# Stepwise changes to a minibinder against a NUDIX domain protein

Target, a NUDIX domain-containing protein from Pseudomonadota: MPIPAFLAAIRQKIGHELVLVPTVVVLVRAPDGRILIVHDLDADTWTLPGGIIEPGETPADAAVREVWEEAGILVKLNRIAGIVGGPGCETSYRNGDKIAWVATVFDATAEDVRTTADGHEIKDAKFVSTGELASIPMRADAKRFLSMAQEPAVGARFEPASWRPPHQPT

Starting minibinder, 67 residues: GVEEALAAYMEVRRRYRRVMYELMKTEGGVLSPRGRELAEEANRLEREVKRRYAEVVAALEEERRRQ

This is the structural model for those sequences.
């Protein structure tokens, strides 16, 4: 996912330093249960559609926009499946820039499954069955996003806290 | 209408994303002379993107009032 202009302006002041940014990830289901995946041209791997939330944009609007821009698919957002952040939630760009991200994961549906990849950021976009996913080399974090949408609907998922207050030594 | 406003917005967004994609690939990013040129173009396009998005919102509100 490309760096939005507001972040490029910040980069002029901070260079390649790590920045923490809000993102969205969208699990898009076809009526037949297939799942939308996109091939990231720069990382040369399959993943779920998503991107950085821009200033003045709600997370929901960002989710709809990113799927449309990356795959030409209009979605209806159904719920927040979960939130993902922390260790392993980082991206390094070819230009040297680094982000750590916190993703809001949306569960969504699409009625029209005709995809159009943007040809610049996204090499390809397609709907695949869950069986086909097993044979597709997916970005490592995609498995976590997928598992959040497959669990029973108890509410949005998150990793339980493991931090505890420090013990008071003598 | 809404369809026309969306088309205009998405056209400017396409140009904007192309510039930002090139910046992502440019060695040194905004710290390089080429990266600064791309960032300046991106800032110009972002202002246009915001303007077109406001037109989309206005068109949707007008359509809602008609119904």
């Amino acid at each position: 996912m490309p760096i939005p202009a507001f972040l490029a302006a910040i980069r002029q002041k901070i260079g390649h330093e790590l920045v923490l940014v809000p993102t969205v990830v969208v699990l898009v289901r076809a009526p037949d249960g297939r799942i939308l995946i996109v091939h990231d041209l720069d990382a040369d791997t399959w993943t779920l559609p998503g991107g950085i939330i821009e200033p003045g944009e709600t997370p929901a609007d960002a989710a709809v926009r990113e799927v449309w821009e990356e795959a030409g698919i209009l979605v209806k957002l159904n719920r927040i499946a979960g939130i993902v952040g922390g260790p392993g939630c980082e991206t390094s760009y070819r230009n040297g820039d680094k982000i750590a991200w916190v993703a809001t994961v949306f569960d969504a549906t699409a009625e029209d499954v005709r995809t159009t990849a943007d040809g610049h950021e996204i090499k390809d976009a397609k709907f695949v069955s869950t069986g086909e996913l097993a044979s597709i080399p997916m970005r490592a974090d995609a498995k976590r996003f997928l598992s959040m949408a497959q669990e029973p609907a108890v509410g949005a998922r998150f990793e339980p806290a493991s931090w505890r207050p420090p013990h008071q030594p003598t | 209408g809404v369809e026309e406003a969306l088309a205009a917005y998405m056209e400017v967004r396409r140009r904007y994303r192309r510039v930002m994609y090139e910046l992502m690939k440019t060695e040194g990013g905004v710290l390089s002379p080429r990266g600064r040129e791309l960032a300046e173009e991106a800032n110009r396009l972002e202002r246009e993107v915001k303007r077109r998005y406001a037109e989309v919102v206005a068109a949707l509100e007008e359509e809602r009032r008609r119904q």

The site includes the target's N-terminal loop (M1 to P4) and the following helix, which presents small A5, A8 and A9 side chains ahead of R11 and Q12. It also takes in the target's Y93 to D97 segment, W68, H120 and acidic residues such as D42, E54, E69 and E121.

All structures and effects on binding described here come from computation rather than experiment. Each step modifies the best design so far.

## Step 1: L23->F and K25->R

Together, L23->F and K25->R in the binder's first helix are predicted to boost binding, and both are kept. The starting design cannot be placed reliably on the target, but this variant can. F23 rests against target I3 and A8, and its backbone hydrogen-bonds to target N95, while R25 only grazes target D42, R94 and N95. The aromatic ring plausibly suits this nonpolar patch, although neither change is tested alone here.

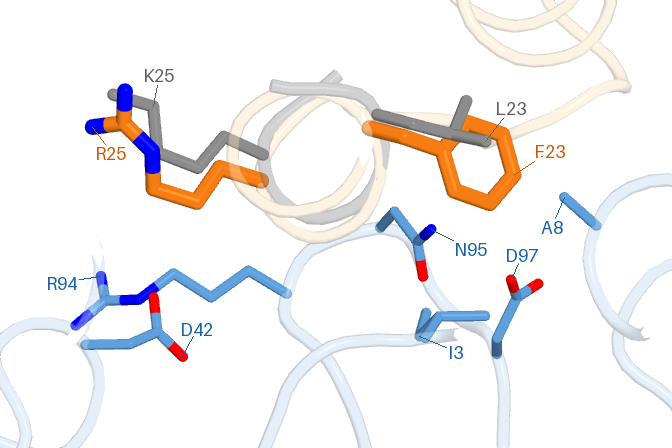
L23->F and K25->R, with old side chains gray, new ones orange, and target residues including I3, A8, D42 and N95 blue. Throughout, dashed lines are the polar contacts of just the one model drawn; the text goes by what most predictions agree on, which may be fewer bonds.

## Step 2: F23->L and L31->N

Pairing the reversal F23->L with L31->N in the binder's loop has a negative predicted effect. Previously, F23 lay against target I3 and A8, and L31 against target H16; now no dependable binding mode emerges. Less hydrophobic surface at either position could be responsible. Both changes are dropped.

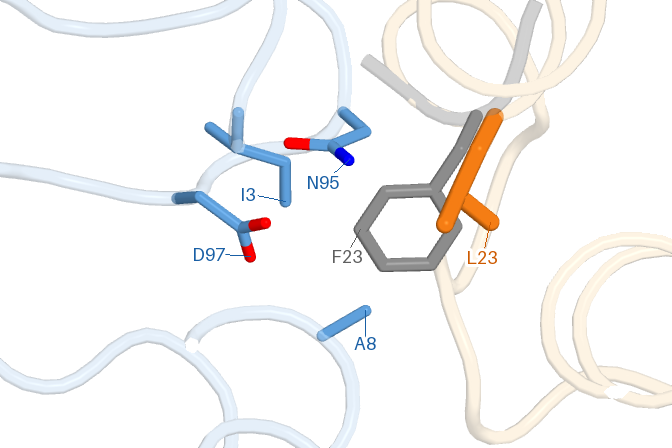
F23->L beside target I3, A8, N95 and D97.

## Step 3: R13->K

R13->K, in the first helix, is predicted to diminish binding, so arginine stays. R13 forms salt bridges with target E54 and E69, despite lying near target R65, whereas the lysine variant's placement is uncertain. Since the charge is conserved, arginine's reach and broad hydrogen-bonding head may be what matters.

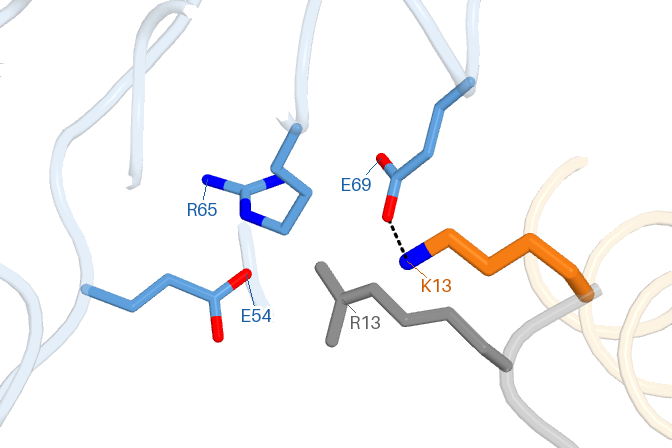
R13->K with target E54, R65 and E69.

## Step 4: R25->G

For R25->G, near the end of the first helix, the predicted effect is negative, and R25 is retained. The variant has no well-defined position on the target, which arginine's marginal contacts with target D42, R94 and N95 hardly explain. Glycine's flexibility may loosen the helix.

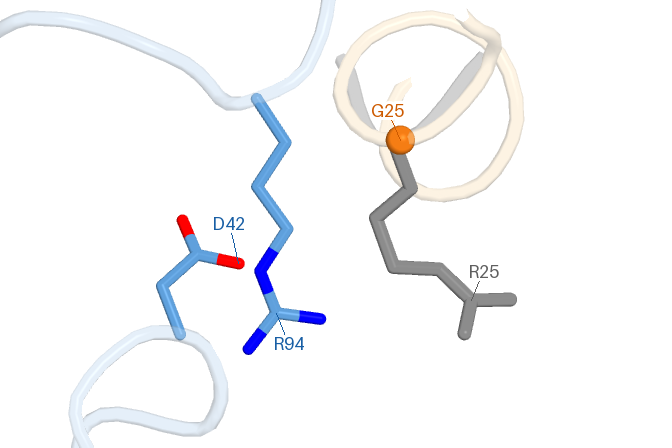
R25->G near target D42 and R94.

## Step 5: R17->H and M24->Y

The first-helix changes R17->H and M24->Y are predicted to diminish binding greatly, and neither is adopted. Beforehand, R17 pairs with target E66, E69, E70 and E121, while M24 fits against target I3, D42 and Y93. Afterwards, the complex cannot be modelled reliably. A mostly neutral histidine may forfeit the salt bridges, or a rigid tyrosine may fit poorly; this step cannot separate the two.

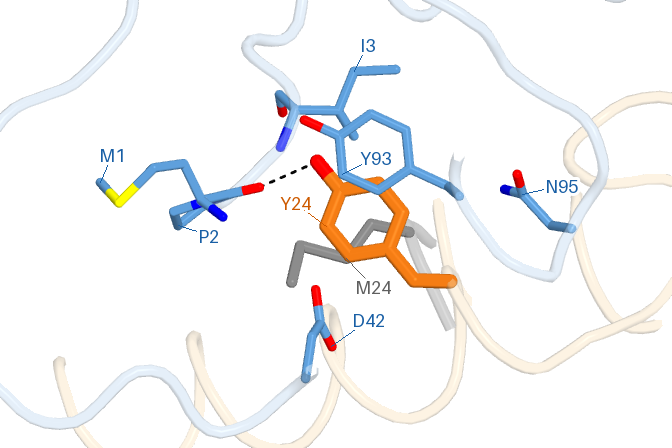
M24->Y among target P2, I3, D42, Y93 and N95.

## Step 6: M20->Q and V30->T

With M20->Q in the first helix and V30->T in the loop, the predicted effect is positive, and both carry forward. M20 lay against target I3, P4 and A5; Q20 instead touches target P2 and hydrogen-bonds to the backbone of target I3. T30 preserves valine's packing against target R11 and Q12 and adds hydrogen bonds to their backbones, possibly capping that helix.

Elsewhere, binder M24 gains contact with target M1 and P2, and binder L31 with target G15. Binder R17 loses both its salt bridge to target E121 and its proximity to target R65. Satisfying exposed backbone groups is a plausible benefit, but neither change can be credited individually.

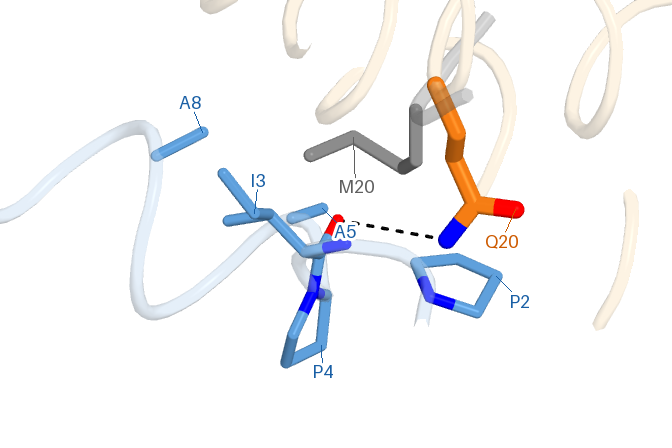
M20->Q alongside target P2, I3, P4 and A5.

## Step 7: F23->H and R36->F

Combining F23->H in the first helix with R36->F in the second is predicted to diminish binding, and the pair is discarded. H23 still meets target A8 but loses target I3, while F36 leans on target Q12, which R36 only brushed. Binder T30 trades its hydrogen bonds to the backbones of target R11 and Q12 for that of A8, and binder N43 loses its bond to target A5. Poorer coverage of the nonpolar patch may contribute, as may these shifts.

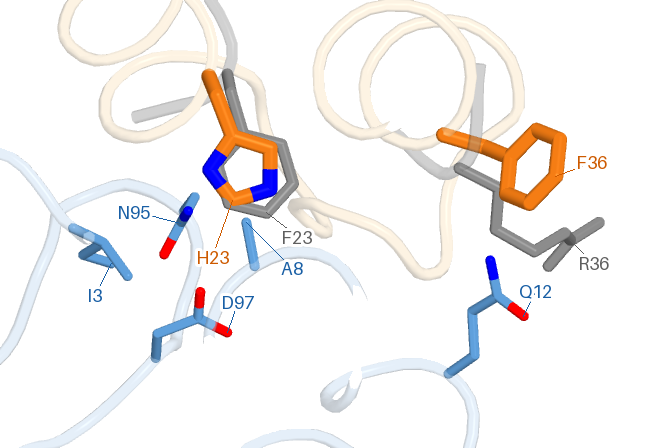
F23->H and R36->F with target I3, A8, Q12 and N95.

## Step 8: F23->W

The predicted effect of F23->W alone is strongly negative, so phenylalanine remains. Tryptophan keeps the same partners, target I3, A8 and N95. On the binder's second helix, however, A39 loses contact with target A8, and N43 loses its hydrogen bond to target A5. The larger ring may wedge that helix away from the target.

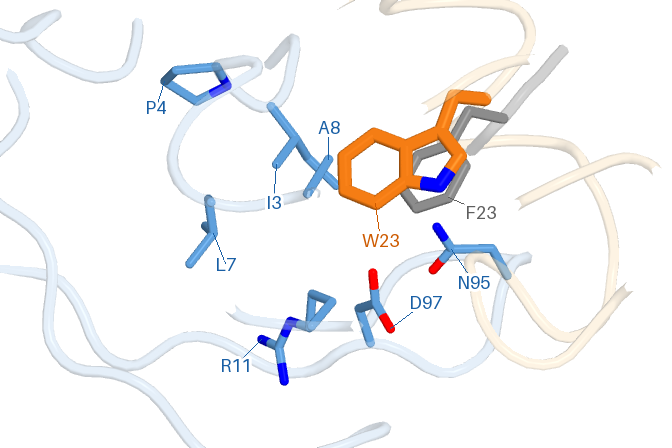
F23->W amid target I3, L7, A8, R11 and N95.

## Step 9: N43->V

N43->V, in the second helix, is predicted to boost binding and joins the best design so far. Asparagine touched target A5 and hydrogen-bonded to its backbone, whereas valine only skims target A5 and A9. The contacts do not explain the gain, though a nonpolar side chain may be easier to shield from water beside these alanines.

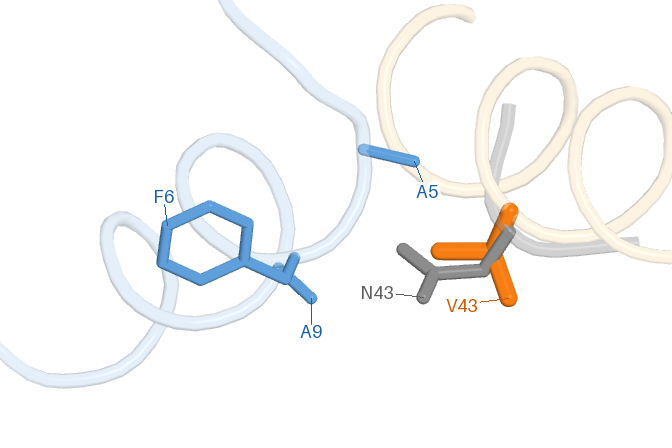
N43->V next to target A5, F6 and A9.

## Step 10: Q20->L and E46->L

Q20->L and E46->L put a leucine in each helix, with a strongly negative predicted effect. Q20 had hydrogen-bonded to the backbone of target I3, and E46 sat against target A5 near target E54; the variant finds no convincing placement. Losing glutamine's hydrogen bond may outweigh any relief of charge repulsion, but either leucine could be at fault. Neither is kept.

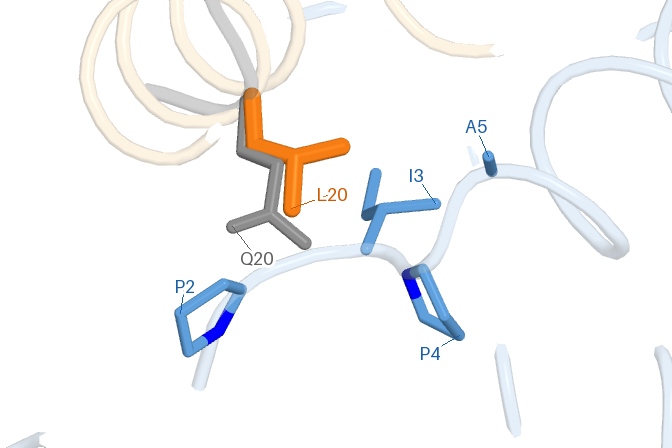
Q20->L, overlaid on the earlier design's pose, with target P2, I3, P4 and A5.

## Step 11: E46->D

Shortening the second-helix acid through E46->D has a positive predicted effect, and the change is retained. Like glutamate, D46 touches target A5 and lies near the like-charged target E54. The differences appear elsewhere: binder K50 gains a salt bridge to target E54, and binder R25 is no longer close to target R94. The shorter side chain may leave room for that new charge pair.

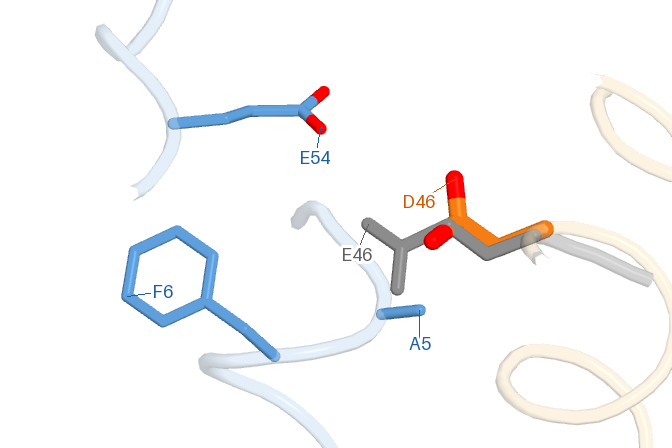
E46->D beside target A5, F6 and E54.

## Step 12: M24->A

M24->A, in the first helix, is predicted to diminish binding and is set aside. Alanine retains contact with target I3 and Y93 and the backbone hydrogen bond with target N95, but no longer reaches target P2. Binder Q20 also loses its bond to target I3, and binder Y9 and R13 leave target W68. Binder R13 gains a salt bridge to target E69, yet it and binder R17 approach the positive target R65. Methionine's length may help seat the whole helix.

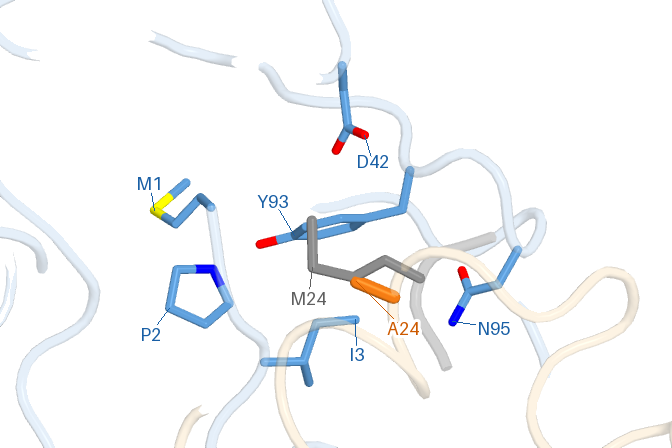
M24->A among target P2, I3, Y93 and N95.

## Step 13: T30->I

In the loop, T30->I gives a negative predicted effect, so threonine stays. Isoleucine still lies against target R11 and Q12 but has no hydroxyl to bond with their backbones. Binder G28 also loses its backbone bond with target N95, and binder L31 its contact with target G15. Together with the earlier valine, this suggests that the hydroxyl helps anchor the loop.

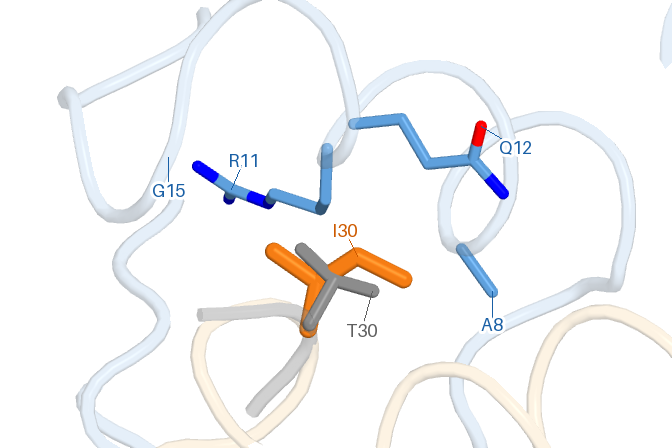
T30->I with target A8, R11, Q12 and G15.

## Step 14: Y16->W and G29->E

Y16->W in the first helix and G29->E in the loop are together predicted to diminish binding sharply, and both are dropped. Y16 had touched target A5 and hydrogen-bonded to its backbone, while G29 bonded backbone to backbone with target N95. The variant's arrangement on the target is unresolved. Tryptophan lacks tyrosine's hydroxyl, and glutamate may strain a turn suited to glycine; either could account for the result.

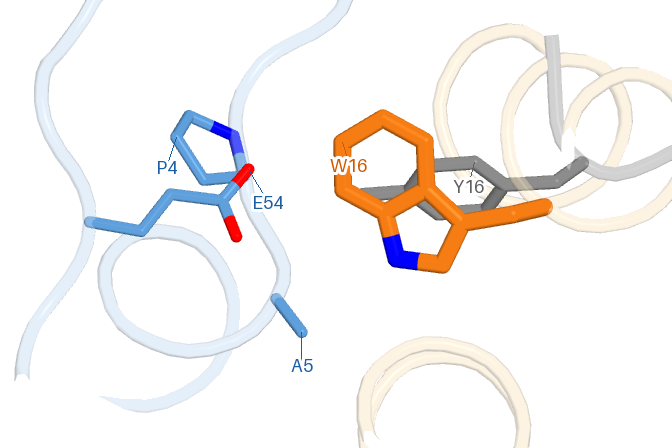
Y16->W near target P4, A5 and E54.

## Step 15: M24->K

For M24->K in the first helix, the predicted effect is negative, and methionine is kept. Lysine maintains contact with target I3, Y93 and N95, adding salt bridges to target D42 and E121 and a backbone bond with target R94. However, both it and binder Y21 lose target P2. As with alanine, the missing proline contact may matter, and the salt bridges may not repay the cost of partly burying a charge.

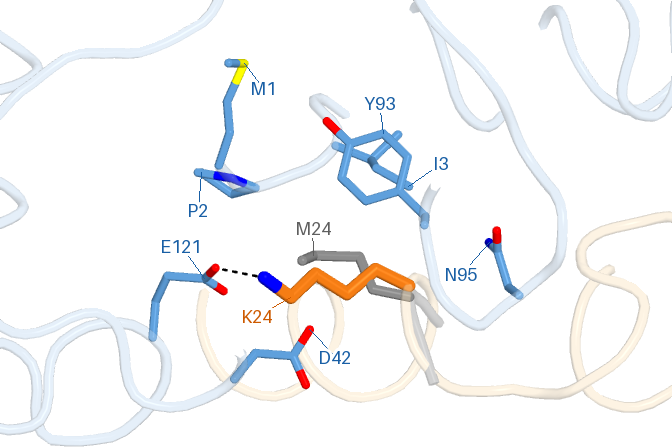
M24->K amid target P2, I3, D42, Y93 and E121.

## Step 16: F23->R

F23->R, in the first helix, is predicted to diminish binding greatly and is not adopted. Where phenylalanine covered target I3 and A8, the arginine variant yields no trustworthy model of the complex. A flexible, charged side chain probably suits this nonpolar patch poorly.

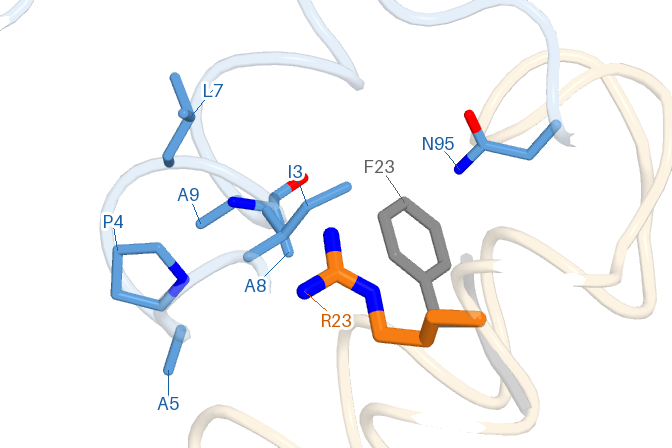
F23->R, superimposed on the earlier design's pose, with target I3, L7, A8 and N95.

## The resulting design

The best design overall carries M20->Q, L23->F, K25->R, V30->T, N43->V and E46->D. Their combined predicted effect is strongly positive relative to the start, and the interface is modelled with confidence.

Final sequence: GVEEALAAYMEVRRRYRRVQYEFMRTEGGTLSPRGRELAEEAVRLDREVKRRYAEVVAALEEERRRQ

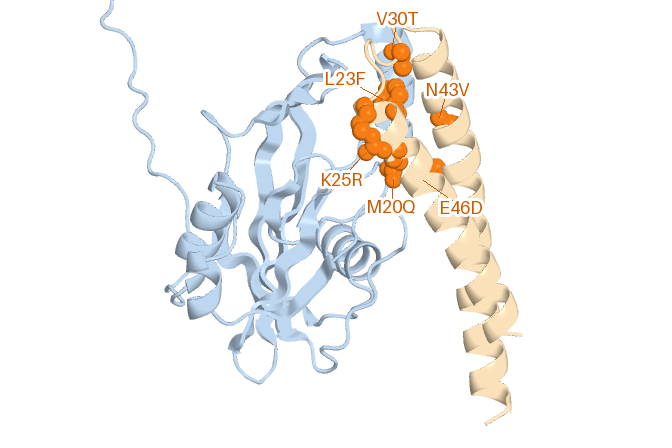
The whole final complex, with the target pale blue, the binder pale orange and side chains that differ from the start as orange spheres.

## What this target wants from a binder

The predictions favor a closely fitted hydrophobic center, with binder F23 on target I3 and A8, and binder M24 on target P2, I3 and Y93. Around it, they favor side chains that hydrogen-bond to the target's backbone: binder Y16 to target A5, Q20 to target I3, and T30 to target R11 and Q12. The binder's own backbone, including loop glycines G28 and G29, engages target N95.

On the binder's second helix, compact V43 and D46 are preferred beside target A5. Basic side chains line the acidic edge, with binder R13 and R17 at target E69, R25 at target E121, and K50 at target E54.

The predictions argue against extra bulk or positive charge at binder position 23, alanine or lysine at 24, removing the hydroxyl at 30, lysine at 13 and glycine at 25. Even new salt bridges bring no predicted gain when they come with poorer packing against the target's N-terminal loop.